# Antibody Fv design against a Bacillaceae lipoyl-binding domain-containing protein

Target, lipoyl-binding domain-containing protein: MFEEMITSPYQGIVHEVLISEETRIYEWEPLFLIKDEAGELFPVKMGVSGEIQSLEVEKGDTVIPGMVLAFVKEELVISACD

Starting Fv, with heavy (HC) and light (LC) chains each numbered sequentially: VH: QVQLVESGPEMRKPGESLKISCKTSGYSFTSHFIAWVRQLPGKGLQWMGIIFPGFSNARYHPSVQGHVTMSTDSSLTTAYLQWSSLKASDTGIYYCARLGGPLYPGSESPSWGQGTLVTVSS VL: DIQLTQSPDSLAVSLGERATINCKSSQSFGPGSLRSNAVAWYQHKSGQPPKLLFFWVSNRASGVSDRFSGSGSGTDFTLTIDNLQAEDVALYYCQHHGNRIYNFGQGTKLEIK

Here is the predicted structure of the unmutated complex.
Amino acid sequence: MFEEMITSPYQGIVHEVLISEETRIYEWEPLFLIKDEAGELFPVKMGVSGEIQSLEVEKGDTVIPGMVLAFVKEELVISACD
Amino acid sequence: QVQLVESGPEMRKPGESLKISCKTSGYSFTSHFIAWVRQLPGKGLQWMGIIFPGFSNARYHPSVQGHVTMSTDSSLTTAYLQWSSLKASDTGIYYCARLGGPLYPGSESPSWGQGTLVTVSS
Amino acid sequence: DIQLTQSPDSLAVSLGERATINCKSSQSFGPGSLRSNAVAWYQHKSGQPPKLLFFWVSNRASGVSDRFSGSGSGTDFTLTIDNLQAEDVALYYCQHHGNRIYNFGQGTKLEIK
Repeated sequence: MFEEMITSPYQGIVHEVLISEETRIYEWEPLFLIKDEAGELFPVKMGVSGEIQSLEVEKGDTVIPGMVLAFVKEELVISACD
Repeated sequence: QVQLVESGPEMRKPGESLKISCKTSGYSFTSHFIAWVRQLPGKGLQWMGIIFPGFSNARYHPSVQGHVTMSTDSSLTTAYLQWSSLKASDTGIYYCARLGGPLYPGSESPSWGQGTLVTVSS
Repeated sequence: DIQLTQSPDSLAVSLGERATINCKSSQSFGPGSLRSNAVAWYQHKSGQPPKLLFFWVSNRASGVSDRFSGSGSGTDFTLTIDNLQAEDVALYYCQHHGNRIYNFGQGTKLEIK
């Protein structure tokens, strides 16, 4: 297991944080909703499962592409779990 | 080529208002965060917060939340820091910085203004 | 938020020798934590703005001499300056660049002995 960064692919404002620290996430579940300048909402998703270690942003924070939103301790999923 | 030019030194009394500026050039103003960092007498550097141009919701260090306001004017490529009521403890040198990419630190070093001396005394 | 404590508050080192500045964070996030290592180093000379030296502990910023090195993990981080030069006289700060509030350490004054 190793720690990974969840980064934003979008510029905008954190509209909603859909996860909490110390909770499990699953592959491709929505983690954040980012509201762009036009008012459109985009989900941030990742192809990993694991446990959220920290949230680096809150609702209302401005983010840009590449900005760290959270740290996750990734579980390496072996094919038997697919 | 990236340049941040801050407004000149300011002298004020406690309770007075003040707005200082950070004029930027040589880069896309709306593509980078602006940070404010101050040096207080005898206390070293203090990170005050960040703002992204075009958005009014800045992030402030708790020690200055509610005491200062950060803003930007994209048509003038300028960031502002302002007080409605200065305190003597606000005396210090105020630096603006354009951050180099995704928040602190990015792939590129920050570019800094020269600093603005703010003196608040009776 | 995360507090950083530097040691020593000041030190004097002879030209050509090694200077070592330590930084300790108020929190550990466990072994191998990336967020613990969100630590930067800055040099601040009188009359100049701060200059970034390292980020993520050991990633050297552009234009920083290879005489400087950053190391550490967990709660303990070190800035090392080898072959000290007169131009290295400055205040040095560590900074935590994660956890939303990016506090500096209190600073370390480096002088020539």

All structures and binding outcomes here are computed predictions, and none comes from an experiment.

## 1. HC Asn57

Against the target, the HC asparagine 57 to isoleucine variant is predicted to perform far worse than the starting design. Asn57, in CDR-H2, hydrogen bonds to the backbone of target Gly60. Isoleucine's side chain cannot make that bond, which may explain why no reliable complex emerges.

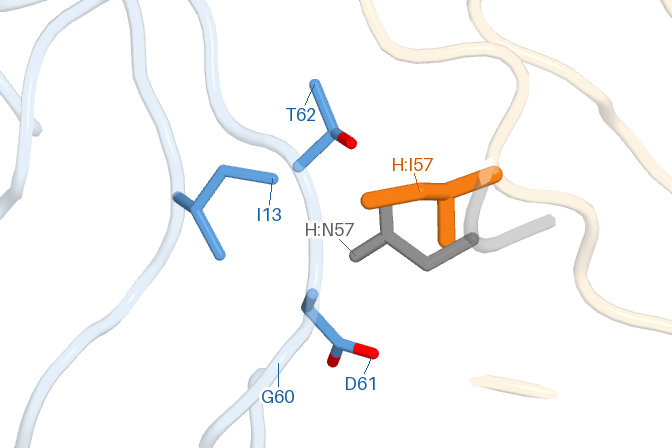
HC asparagine 57 (gray) to isoleucine (orange), with target Ile13, Gly60, Asp61 and Thr62 in blue. Here and below, any dashes link polar atoms that lie close in one sampled model; only those that persist from model to model count as bonds in the text.

## 2. HC Phe52

With HC phenylalanine 52 to tyrosine introduced, predicted affinity falls. Both rings rest against target Gln11, Thr62 and Ile64 from CDR-H2, and tyrosine adds a hydrogen bond to Gln11. Elsewhere, LC Arg35 stops packing against target Gln53. The new bond may not repay the cost of taking a hydroxyl out of water.

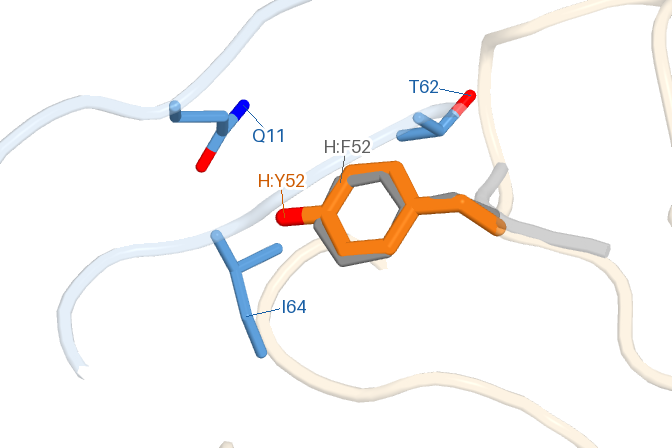
HC phenylalanine 52 to tyrosine, beside target Gln11, Thr62 and Ile64.

## 3. HC Phe33

If HC phenylalanine 33 is changed to leucine, affinity is expected to drop sharply. Phe33, in CDR-H1, covers a largely nonpolar patch of target Thr62, Ile64 and Met67. Leucine yields no dependable pose, suggesting that hydrophobicity alone cannot replace the broad, flat ring.

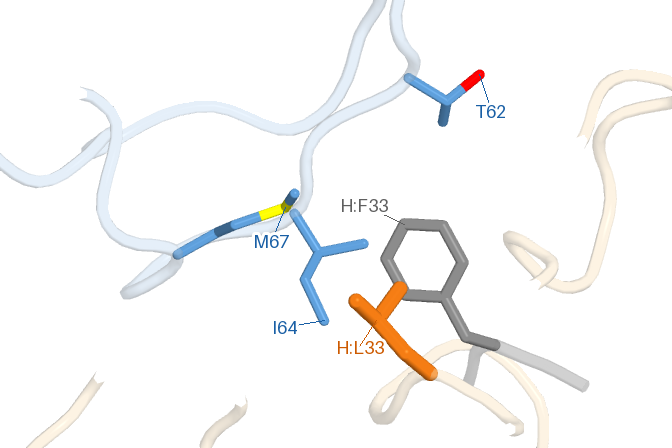
HC phenylalanine 33 to leucine, beside target Thr62, Ile64 and Met67.

## 4. HC Phe33

The HC phenylalanine 33 to tyrosine variant is predicted to perform far worse than the best design so far, still the starting Fv. The ring survives, yet the complex cannot be placed reliably. The patch around target Ile64 may offer a hydroxyl neither room nor a partner.

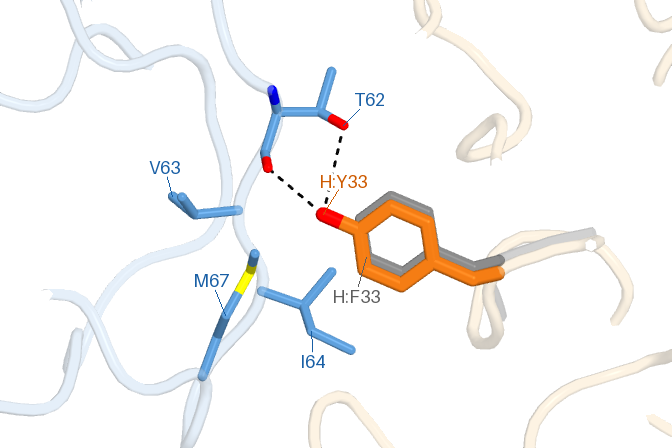
HC phenylalanine 33 to tyrosine, near target Thr62, Val63, Ile64 and Met67.

## 5. HC Phe55

With HC phenylalanine 55 to tyrosine introduced, predicted affinity rises. This CDR-H2 ring still lies against target Gly12, Ile13 and Thr62, but no longer against Glu37. No new hydrogen bond appears, so the contacts leave the gain unexplained. Tyr55 is carried forward.

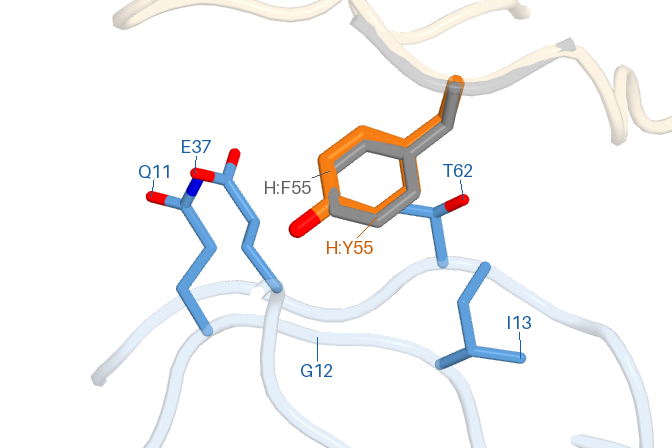
HC phenylalanine 55 to tyrosine, near target Gln11, Gly12, Ile13, Glu37 and Thr62.

## 6. HC Phe52, HC Tyr55 and LC Asn99

If HC phenylalanine 52 to tyrosine, HC tyrosine 55 to phenylalanine and LC asparagine 99 to glycine are combined, affinity is expected to decrease. Both rings keep their packing, and Tyr52 hydrogen bonds to target Gln11. In CDR-L3, Gly99 preserves the bond to target Glu56, which uses the binder's backbone. HC Leu103 loses target Val68. Designs 2 and 5 cast suspicion on both HC mutations, while glycine's effect remains unknown.

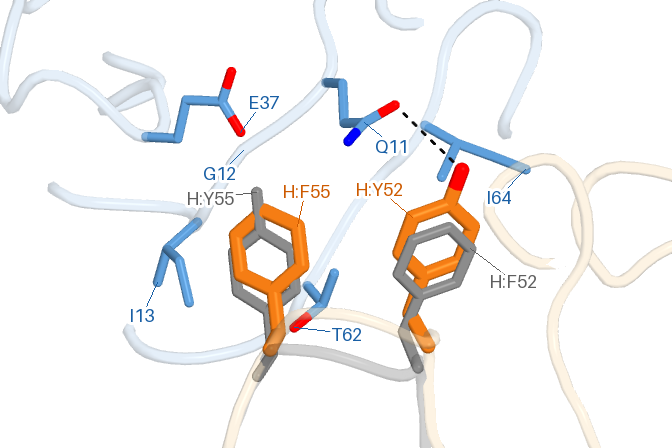
HC tyrosine 55 to phenylalanine and phenylalanine 52 to tyrosine, near target Gln11, Ile13, Thr62 and Ile64.

## 7. HC Phe52

The HC phenylalanine 52 to tyrosine variant, now built with Tyr55, is predicted to perform worse than the best design so far. The ring keeps target Thr62 and Ile64 but loses Gln11 altogether. With or without a bond to Gln11, the hydroxyl seems unfavorable.

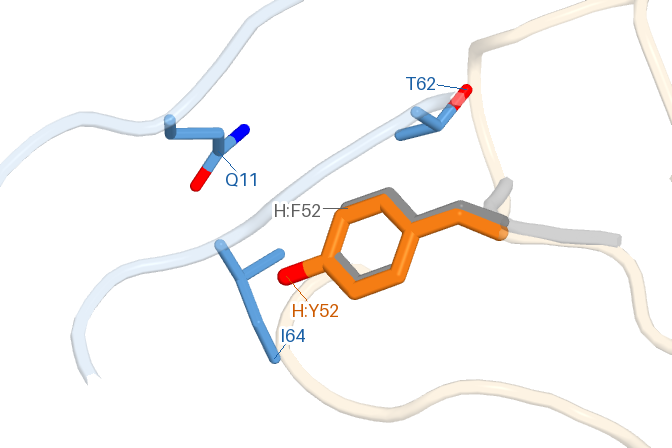
HC phenylalanine 52 to tyrosine, shown with target Gln11, Thr62 and Ile64.

## 8. HC Phe52 and LC Arg35

With HC phenylalanine 52 to tyrosine and LC arginine 35 to glutamate introduced, predicted affinity falls. Tyr52 again loses target Gln11, which bonds to HC Tyr55 instead, and HC Phe33 loses target Thr62. In CDR-L1, Glu35 trades arginine's backbone bond to target Gln53 for a bond to Ser54, and sits near the like charge of Glu56. Repulsion is plausible, but Tyr52 alone already lowers predicted affinity.

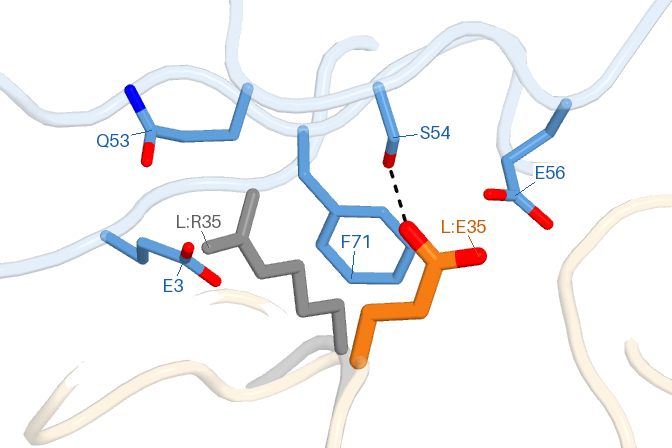
LC arginine 35 to glutamate, near target Gln53, Ser54, Glu56 and Phe71.

## 9. HC Phe52

If HC phenylalanine 52 is changed to isoleucine, affinity is expected to drop steeply. Isoleucine retains target Thr62 and Ile64 but misses Gln11, and HC Leu103 loses target Val68. A new salt bridge from LC Arg35 to target Glu21 does not compensate. Since tyrosine costs less, the ring's shape probably matters.

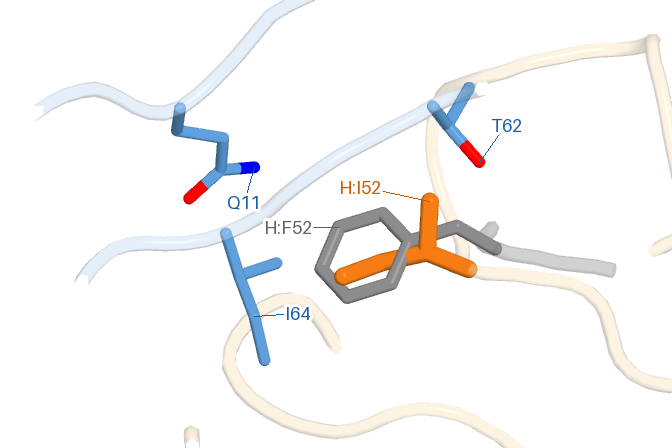
HC phenylalanine 52 to isoleucine, beside target Gln11, Thr62 and Ile64.

## 10. HC Phe33

The HC phenylalanine 33 to alanine variant is predicted to perform far worse than the best design so far, and has no trustworthy pose. A methyl group presumably leaves a gap where the ring covers target Thr62, Ile64 and Met67.

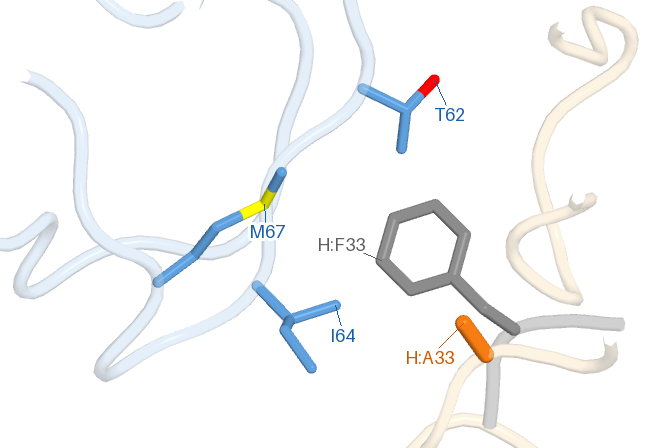
HC phenylalanine 33 to alanine, beside target Thr62, Ile64 and Met67.

## 11. HC Asn57 and LC Arg35

With HC asparagine 57 to phenylalanine and LC arginine 35 to leucine introduced, predicted affinity falls sharply and the pose becomes uncertain. Neither new side chain can make its predecessor's hydrogen bond, to the backbone of target Gly60 and Gln53 respectively. Design 1 suggests that losing Asn57 could be enough.

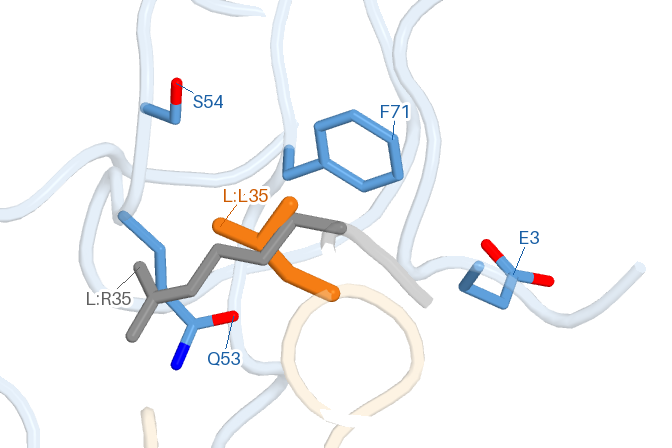
LC arginine 35 to leucine, near target Glu3, Gln53, Ser54 and Phe71.

## 12. HC Phe33

If HC phenylalanine 33 is changed to histidine, affinity is expected to decrease greatly. Histidine hydrogen bonds to the backbone and side chain of target Thr62 but gives up the nonpolar packing. HC Pro102 and Leu103 also lose target Ile64 and Val68, respectively. Polar bonds appear to be a poor trade here.

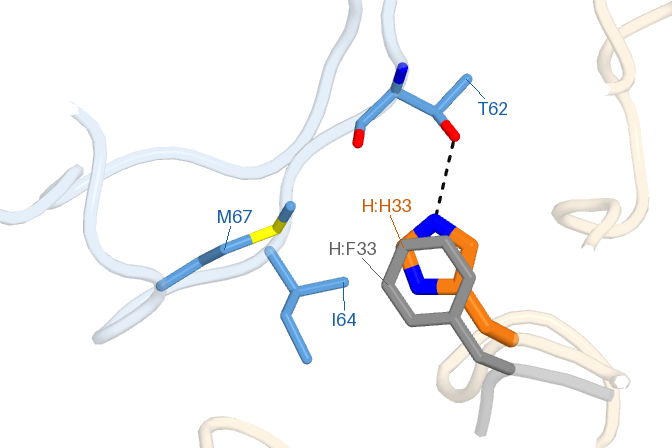
HC phenylalanine 33 to histidine, beside target Thr62, Ile64 and Met67.

## 13. LC Leu34

The LC leucine 34 to asparagine variant is predicted to perform worse than the best design so far. This CDR-L1 position keeps its backbone bond to target Glu3 and its packing against Glu3 and Phe71, but loses Met5. A polar amide probably suits the oily methionine and phenylalanine less well.

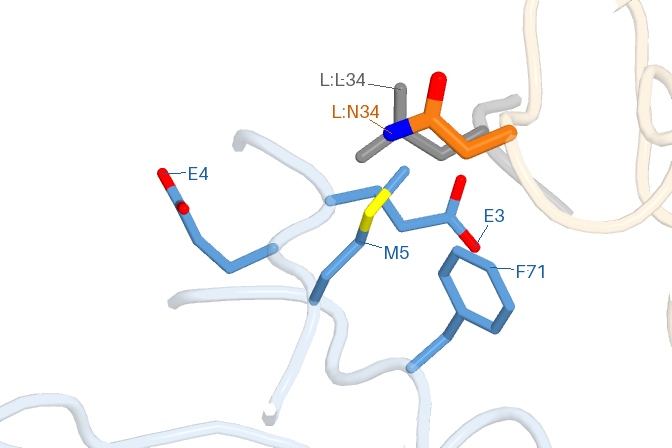
LC leucine 34 to asparagine, near target Glu3, Glu4, Met5 and Phe71.

## 14. HC Pro102 and Leu103

With HC proline 102 to lysine and leucine 103 to phenylalanine introduced, predicted affinity falls. In CDR-H3, Pro102 fits against target Ile64, Gly66 and Met67, and Leu103 against Val68. Both replacements only graze the target, although HC Tyr104 picks up Val68. The loop seems to fit more loosely, through either mutation or both.

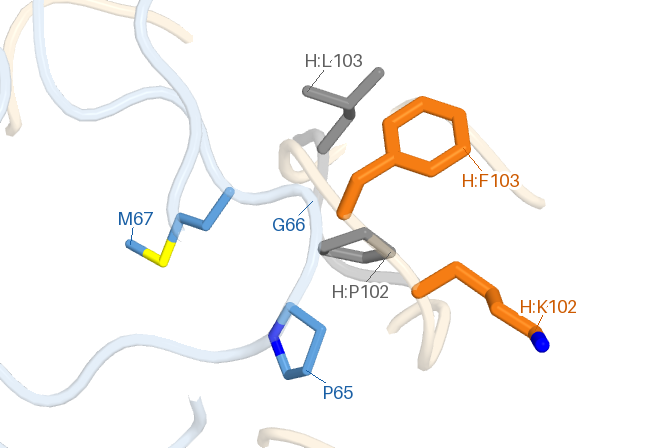
HC proline 102 to lysine and leucine 103 to phenylalanine near target Pro65, Gly66 and Met67, with the old binder overlaid on the new pose.

## 15. LC Pro31 and Gly32

If LC proline 31 to phenylalanine and glycine 32 to serine are combined, affinity is expected to increase. Neither original CDR-L1 residue contacts the target consistently, nor does Phe31. Ser32, however, hydrogen bonds to target Glu3 and lies against Phe71.

LC Ser33 adds a backbone bond to Glu3, and LC Arg35 gains a salt bridge to target Glu21 and a bond to the Leu55 backbone, while LC Leu34 loses target Met5. Serine's bond may help, but so may a loop reshaped by replacing proline and glycine. Both mutations are carried forward.

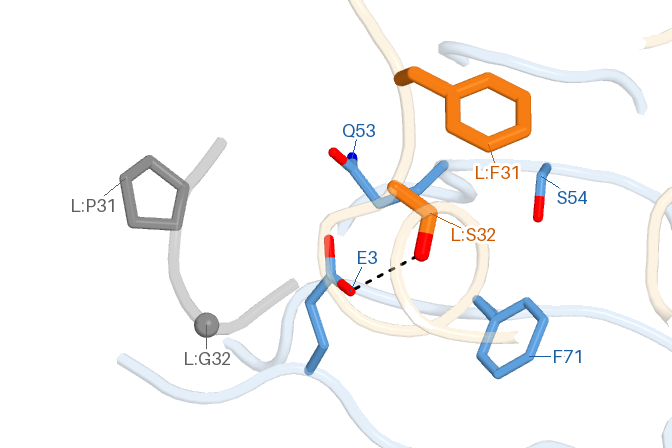
LC glycine 32 to serine and proline 31 to phenylalanine near target Glu3, Gln53, Ser54 and Phe71, with the old binder overlaid on the new pose.

## 16. HC Tyr104 and LC Arg100

The variant with HC tyrosine 104 to phenylalanine and LC arginine 100 to lysine is predicted to perform far worse than the best design so far, with no reliable pose. Tyr104 only brushes target Val68, whereas Arg100, in CDR-L3, lies along target Glu56, Val57 and Glu58 and forms salt bridges with Glu58 and Asp61. Lysine keeps the charge but lacks the broad guanidinium group, making it the likelier cause, though neither mutation is tried alone.

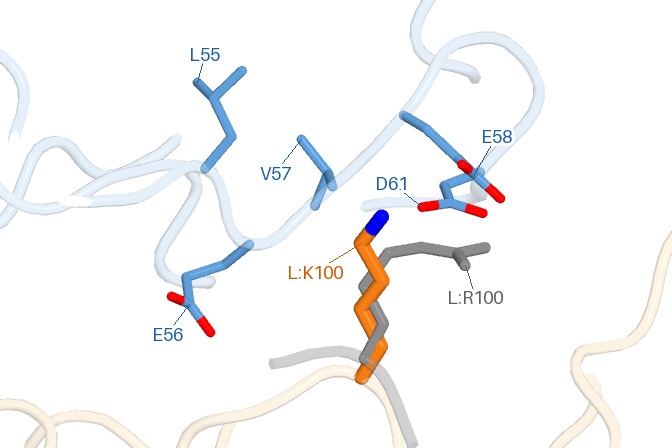
LC arginine 100 to lysine, near target Glu56, Val57, Glu58 and Asp61.

## 17. HC Gly101, Leu103 and Pro105

With HC glycine 101 to isoleucine, leucine 103 to proline and proline 105 to leucine introduced, predicted affinity rises. Ile101 packs against target Ile64, which glycine hardly reaches. Pro103 keeps leucine's contact with target Met67, and Leu105 reaches target Val68, where proline has no stable contact.

LC Arg35 loses its links to target Glu21 and Leu55, and LC Ser32 leaves target Phe71. Fuller hydrophobic coverage by CDR-H3 probably outweighs these losses, though no single mutation can be credited. All three are kept.

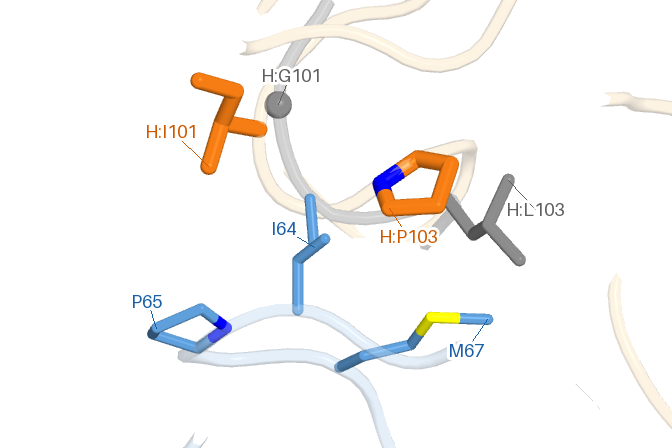
HC leucine 103 to proline and glycine 101 to isoleucine, near target Ile64, Pro65 and Met67.

## The best design

Design 17 is the best overall, with a confidently modelled interface and far better predicted binding than the start. It carries HC Tyr55, Ile101, Pro103 and Leu105, and LC Phe31 and Ser32.

Final sequence: VH: QVQLVESGPEMRKPGESLKISCKTSGYSFTSHFIAWVRQLPGKGLQWMGIIFPGYSNARYHPSVQGHVTMSTDSSLTTAYLQWSSLKASDTGIYYCARLGIPPYLGSESPSWGQGTLVTVSS VL: DIQLTQSPDSLAVSLGERATINCKSSQSFGFSSLRSNAVAWYQHKSGQPPKLLFFWVSNRASGVSDRFSGSGSGTDFTLTIDNLQAEDVALYYCQHHGNRIYNFGQGTKLEIK

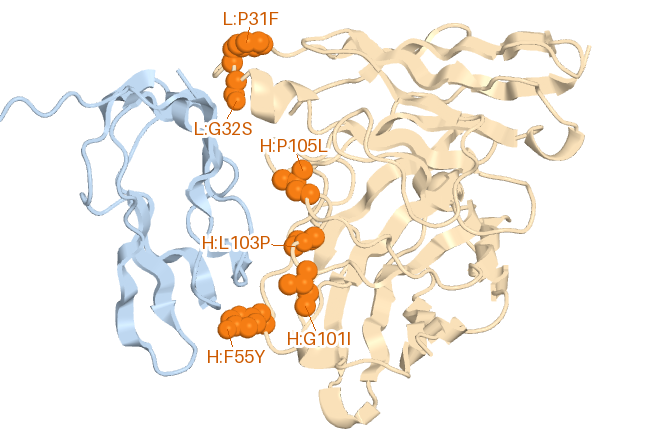
The final complex, with the target pale blue, the binder pale orange and the side chains that differ from the start as orange spheres.

## What the target wants from a binder

The predictions favor nonpolar cover for target Thr62, Ile64, Met67 and Val68. That means phenylalanine at HC 33 and 52, supported by a hydrophobic CDR-H3 with Ile101, Pro102, Pro103 and Leu105. Tyrosine is preferred at HC 55, over target Gly12 and Ile13, and leucine at LC 34, beside target Phe71.

Around these patches, the favored design supplies polar partners. HC Asn57 bonds to the target's Gly60 backbone, and LC Ser32 and Ser33 to target Glu3. Arginines at LC 35, LC 100 and HC 59 meet the target's acidic Glu56, Glu58 and Asp61, although their individual contributions are not isolated.

The predictions argue against shrinking the rings at HC 33 and 52 or making them more polar, even for an extra hydrogen bond. They also disfavor a hydrophobic residue at HC 57 and asparagine at LC 34. More tentatively, they advise against replacing HC Pro102, LC Arg35 or LC Arg100.